Nanobody variants against a Ruminococcus DUF6075 family protein

The target is a DUF6075 family protein from Ruminococcus.

Target sequence: KMEIIFDSKRHEELFHKLIKKCKRVRADTISVMYLLALACYDEAQASQMFNFESNCICPENFNQPWQTSGSVRAIRLAFVLWNGYPTEEHQEKNNVYNIFGYSEWDKFFLQAIKLRFQI

Starting nanobody, numbered sequentially along the chain: QLQLVESGGGLVQAGGSMRLSCAASGSGSVFMDGWHRQAPGKQRELVAAILSGVTDYDDSVKGRFTISRDNTKNTVYLQMNSLKVEDTAVYYCARLVLGSGRVPLYWGQGTQVTVSS

Predicted starting complex, target first:
Amino acid sequence: KMEIIFDSKRHEELFHKLIKKCKRVRADTISVMYLLALACYDEAQASQMFNFESNCICPENFNQPWQTSGSVRAIRLAFVLWNGYPTEEHQEKNNVYNIFGYSEWDKFFLQAIKLRFQI
Amino acid sequence: QLQLVESGGGLVQAGGSMRLSCAASGSGSVFMDGWHRQAPGKQRELVAAILSGVTDYDDSVKGRFTISRDNTKNTVYLQMNSLKVEDTAVYYCARLVLGSGRVPLYWGQGTQVTVSS
């Protein structure tokens, strides 16, 4: 069948840890936590980008030293999948042409989209 | 408004081949295109997907089906080889439009594929 693919054991373990922190587990939370677990090294980094108490994304926390161009692309996709994350400043950066086409992570990005839309 | 129109379905003998086409109207930025199928009495399932050259397939069709896209014709194809009776279903193309802040999903109306033994 269609299994969830993970980049590594660490990606899978962090994903499950992040899911346990969610107050509600739906397709939007599943897709976001999958991408945060890919982009972030640990729960602390993921918690900078998603506030589990208020259940919301934290775009104000981009530009942290741990963030790479790859992790930023994954996080931007997560935010698009969460609520469409459209601000005038970020529309171009959230464009799929600026997210896809750069790395082997594209297959994980496709996996996240499948999780979000349950396809 | 985006419209998707499937064609190419019909009756084929087991072991045969068939190619489905999905023509899209309208323009857009980037798309995840897919083929889904629904057999009688079963839930609709994703068969194949393509986004920016990255493809994914249901295990039951790997090695037999190939999804491809012709950007100049705005058309997505599903080449189906070594068809089995179990592949009998209504096949739907679907398009997820990315890069606009909203991520709308569009469906075609479906085309029947019947594989006879």

All structures and effects on binding come from a computational model's predictions, and none is measured.

The first replacement, D56S in the nanobody's CDR2, is expected to reduce affinity. D56 forms a salt bridge with target K114, which neutral serine cannot reproduce, and the variant is not placed reliably on the target. The starting nanobody remains the working design, the best so far and the basis for each comparison.

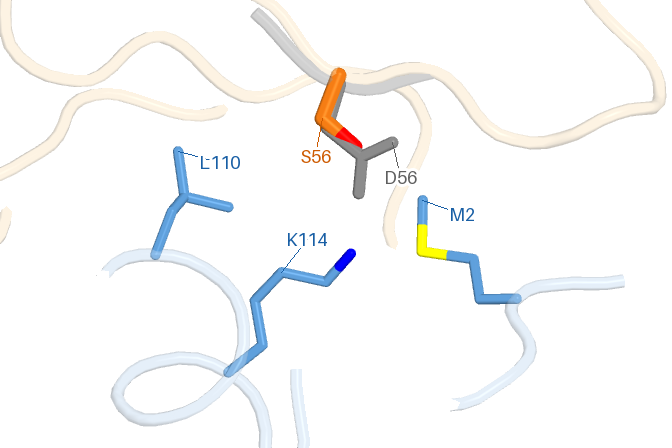
D56S is overlaid on the earlier pose near target M2, L110 and K114, with the old side chain gray, the new one orange and target residues blue. The close-ups each come from a single predicted structure, whose polar contacts are dashed; the text follows the consensus of the predictions, so the two can differ.

The Y57L/L98E design is predicted to bind more weakly, and its binding mode is uncertain. Y57 in CDR2 has no stable contact, whereas L98 in CDR3 rests against target V96. A charge beside that valine may be unfavorable, but the replacements are not separated.

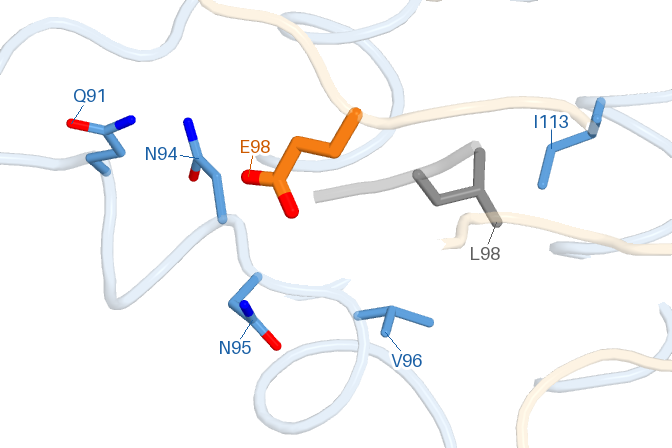
L98E is shown with target Q91, N94, N95, V96 and I113.

G101S, in CDR3, also lowers predicted affinity. The glycine only grazes target G84 and P86, and the serine variant has no dependable pose, so the contacts leave the cause unclear.

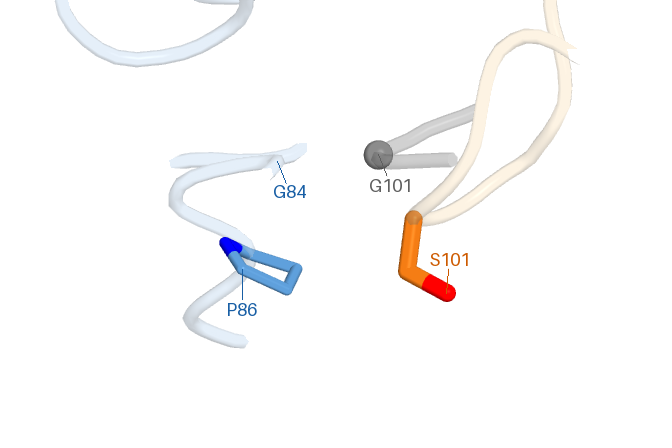
G101S is overlaid on the earlier pose beside target G84 and P86.

L96I, in CDR3, is expected to enhance affinity greatly and enters the working design. Both side chains lie against target F117, but the nanobody shifts. Its F31 gains hydrophobic contacts with target L77, V80 and L81, while its M32 and L46 leave target I119 and its V54 leaves target K107. Isoleucine branches closer to the backbone, which may favor this new seating.

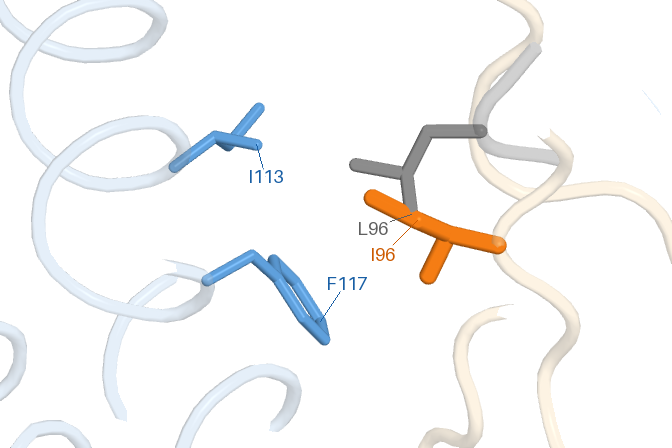
L96I is shown with target I113 and F117.

With F31Y/M32I in CDR1, the nanobody is predicted to bind much more weakly. F31 sits among target L77, V80, L81, V96 and I113, and M32 also meets I113. The variant cannot be positioned with confidence. A hydroxyl in this nonpolar patch, or the loss of methionine's flexible reach, could be responsible.

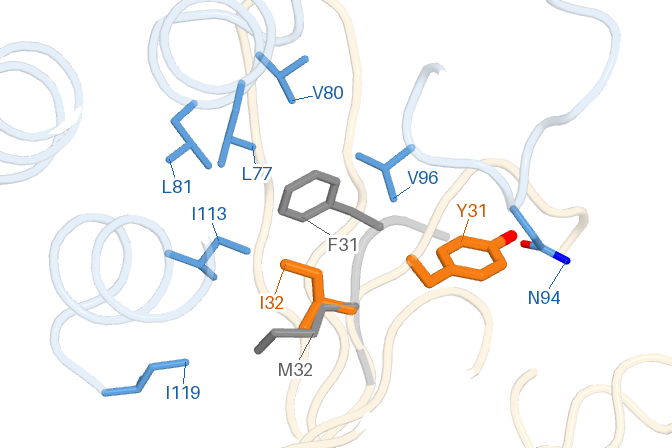
F31Y/M32I is overlaid on the earlier pose among target residues including L77, V80, L81, V96 and I113.

D56G is expected to reduce affinity sharply. In the working design, D56 lies against target L110 and pairs with target K114. Glycine has no side chain for either role, and no reliable complex emerges. As with serine, loss of the negative charge is a plausible cause.

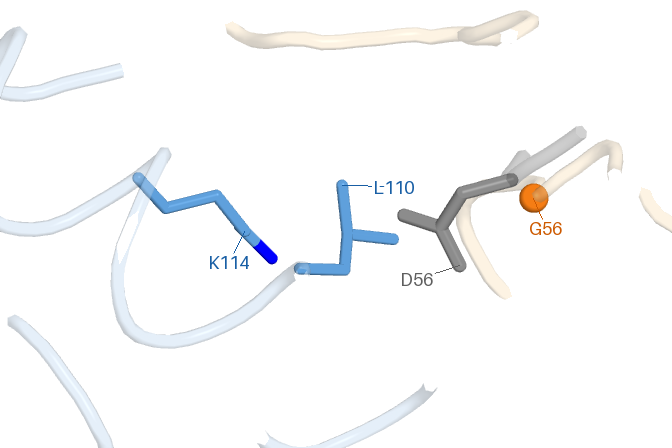
D56G is shown with target L110 and K114.

The G99R design, altered in CDR3, is predicted to bind more tightly and becomes the working design. Glycine brushes target N83 and G84, arginine brushes only G84, and nanobody L51 loses its contact with target V96. These changes do not explain the gain.

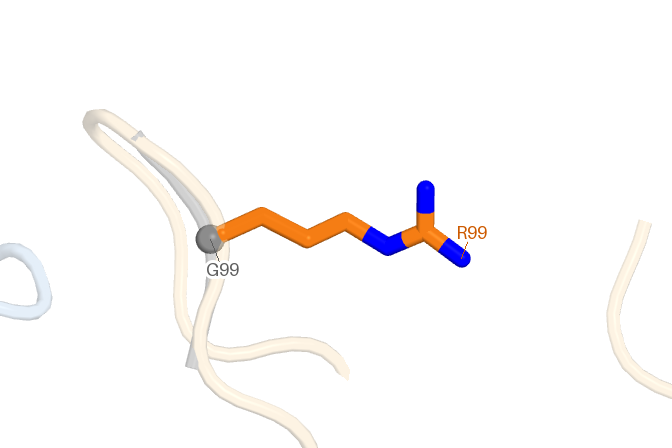
G99R is shown with no target residue near enough to draw.

A large drop in predicted affinity follows I96L/G101S. Leucine still meets target F117, and serine extends the light contact of position 101 from target N83 to G84 and P86. Nanobody E45 gains a salt bridge with target K1, but nanobody L105 loses F117. Earlier comparisons disfavor both L96 and S101, so each may contribute.

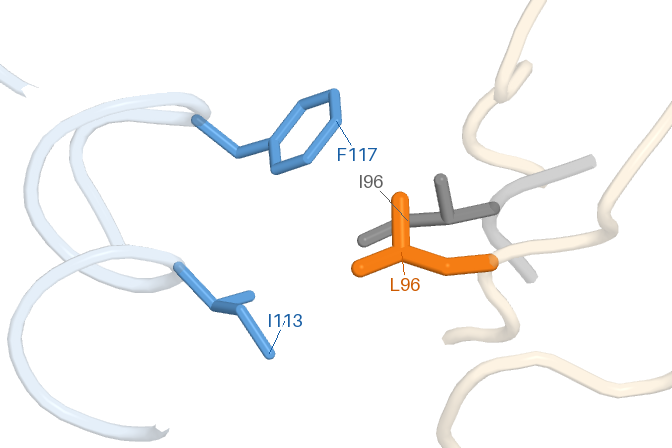
I96L is shown with target I113 and F117.

I96L/L105I, both in CDR3, is likewise expected to reduce affinity greatly. Position 96 keeps target F117, while position 105 loses it. Nanobody D56 leaves target L110, and nanobody R102 loses its backbone hydrogen bond to target N83. New packing by nanobody L46 and L51 apparently does not compensate. Both designs that restore L96 separate position 105 from F117, suggesting that I96 helps position the loop.

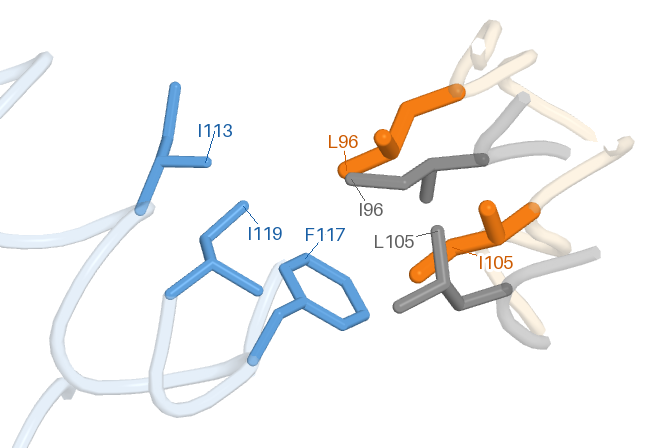
I96L/L105I is shown with target I113, F117 and I119.

The L105S design is predicted to bind far more weakly. Leucine lies against the ring of target F117, and with serine the complex is no longer modelled confidently. A small polar side chain probably cannot cover that aromatic surface.

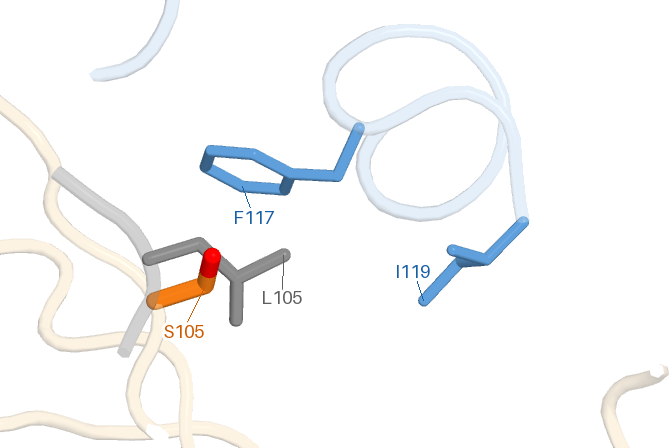
L105S is shown with target F117 and I119.

S29D/V103L is expected to reduce affinity. In CDR1, position 29 gives up a faint contact with target Q91. In CDR3, L103 keeps target V80 and F117 and adds L81, but the backbone bond from nanobody R102 to target N83 disappears. The larger side chain may displace its neighbor, although the aspartate could also matter.

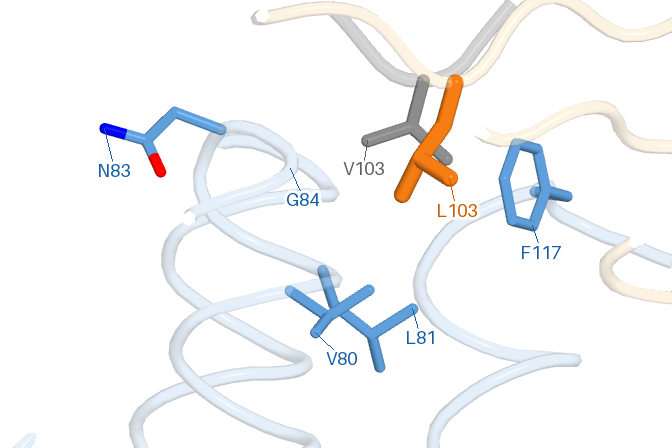
V103L is shown with target V80, L81, N83, G84 and F117.

R102E, in CDR3, leaves predicted affinity about the same and is not retained. Both residues bond to target N83 backbone to backbone, which probably explains why reversing the side-chain charge is tolerated.

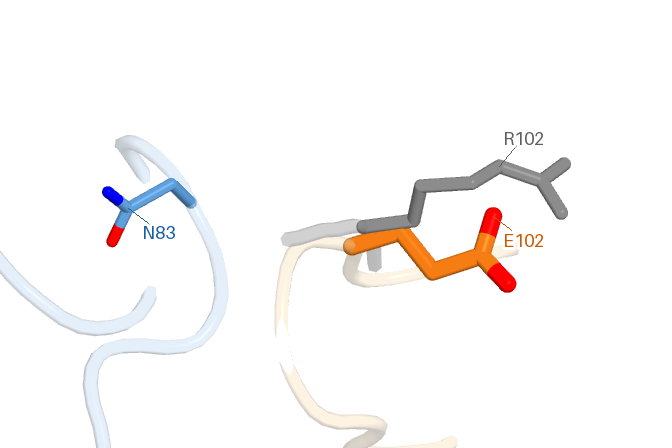
R102E is shown with target N83.

F31L/G53R is predicted to bind much more tightly and becomes the working design. At position 31, leucine keeps target V96 and I113 and trades L77 and V80 for F100. In CDR2, R53 lightly touches target F100 and G101, where glycine had no lasting contact, and nanobody V54 gains target D106. A better fit around F100 is plausible, but neither replacement can be credited alone.

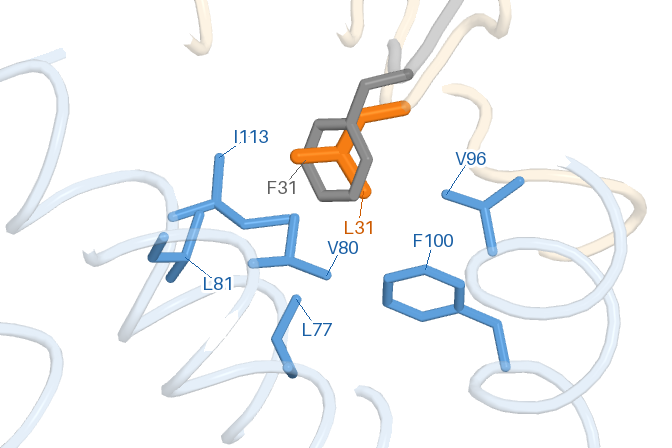
F31L is shown with target L77, V80, L81, V96, F100 and I113.

Little change in affinity is expected from V54S in CDR2, and the working design keeps valine. Packing against target F100 and D106 gives way to a hydrogen bond with D106, while nanobody V103 gains target L81. The new interactions may offset the lost nonpolar contact.

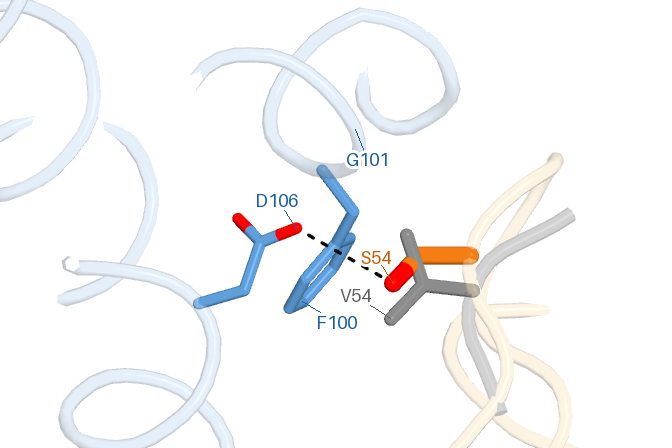
V54S is shown with target F100, G101 and D106.

The L98K design is predicted to bind about as tightly as the working design and is not adopted. Lysine keeps leucine's contact with target V96, adds V80 and G84, and hydrogen-bonds to the target backbone at G84 and P86. Its long aliphatic stem may stand in for leucine, with the cost of desolvating its charge cancelling the added bonds.

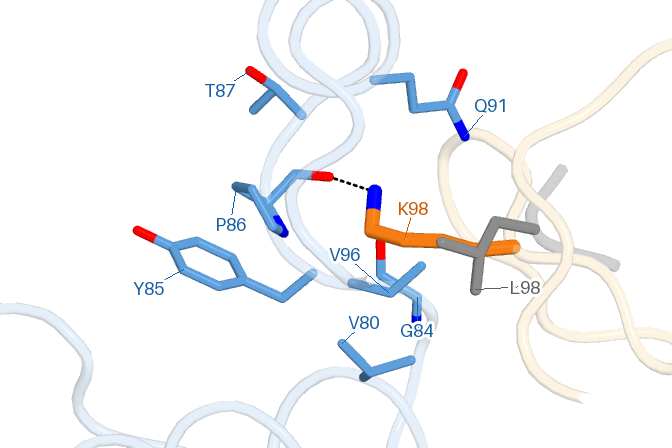
L98K is shown with target residues including V80, G84, P86 and V96.

L105I alone has essentially no effect on predicted affinity, and leucine stays. Both side chains reach target F117 here. This points toward I96L as the main liability in I96L/L105I, although the working design has changed since that comparison.

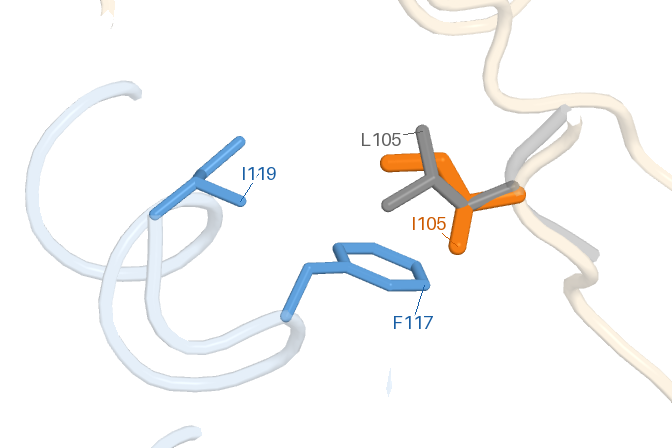
L105I is shown with target F117 and I119.

L105P is expected to reduce affinity substantially. Proline still touches target F117, but nanobody V103 no longer does. The loss comes despite added CDR2 contacts, including a salt bridge from D56 to target K114. Proline's constrained backbone may distort CDR3 around F117.

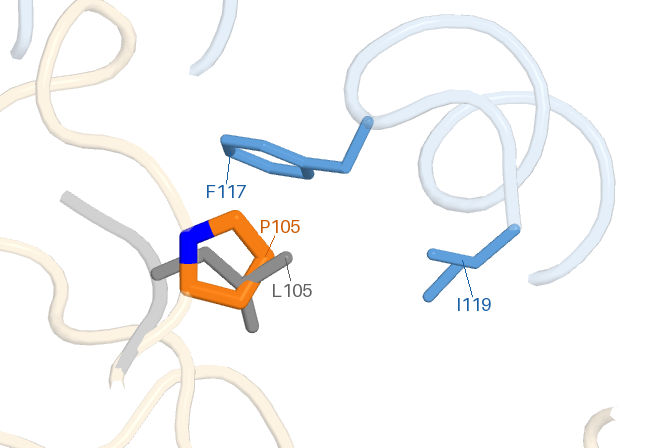
L105P is shown with target F117 and I119.

Predicted affinity is roughly unchanged by L31I/L51I, which is not carried forward. Position 31 keeps target V96 but loses F100 and I113, while position 51 in CDR2 keeps target F100 and exchanges L110 for V96. Nanobody S52, L98 and V103 gain contacts and V54 loses target D106, suggesting that packing is redistributed at little net cost.

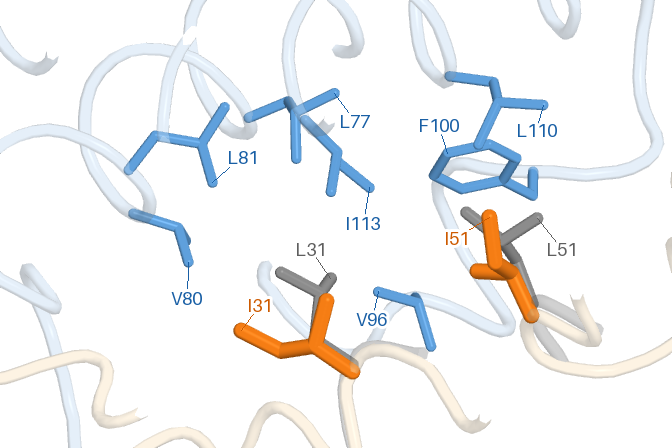
L31I/L51I is shown with target residues including V96, F100, L110 and I113.

The best design overall carries F31L/G53R/L96I/G99R. Its interface is modelled with confidence, and it is predicted to bind far more tightly than the starting nanobody.

Final sequence: QLQLVESGGGLVQAGGSMRLSCAASGSGSVLMDGWHRQAPGKQRELVAAILSRVTDYDDSVKGRFTISRDNTKNTVYLQMNSLKVEDTAVYYCARIVLRSGRVPLYWGQGTQVTVSS

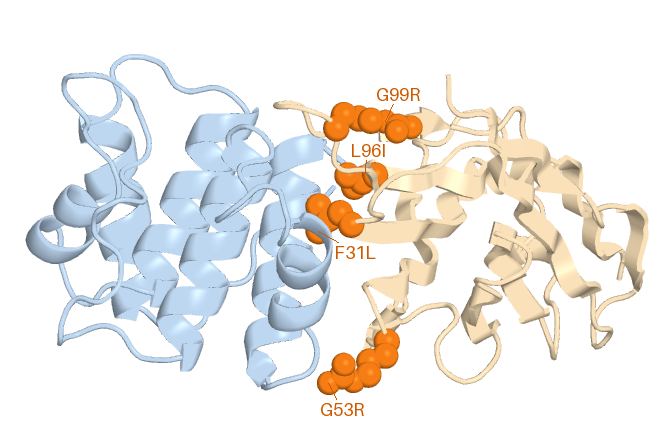
The final complex is shown with the target pale blue, the nanobody pale orange and the side chains of F31L/G53R/L96I/G99R as orange spheres.

The predictions favor a binder that covers the target's hydrophobic helical surface with well-fitted aliphatic side chains. In CDR3, I96, V103 and L105 gather on target F117. Position 96 strongly prefers isoleucine to leucine, whereas 105 accepts either in the final background. Nanobody L31, M32, L51 and L98 together cover target V96, F100, L110 and I113, and framework H36 meets target I119. Leucine at 31 is favored jointly with arginine at 53, and arginine at 99 helps for no evident structural reason. Aspartate is preferred at 56 wherever tested, although in the final complex it rests on target L110 without the K114 salt bridge.

Polar side chains are tolerated where the contact runs through the backbone, as at nanobody position 102, or where they find a hydrogen-bond partner, as S54 and K98 do. The predictions disfavor serine or glycine at 56, serine at 101, serine or proline at 105, and the pairs F31Y/M32I, Y57L/L98E and S29D/V103L. Added contacts alone do not ensure tighter predicted binding, particularly when CDR3 loses packing on target F117 or its backbone bond to target N83.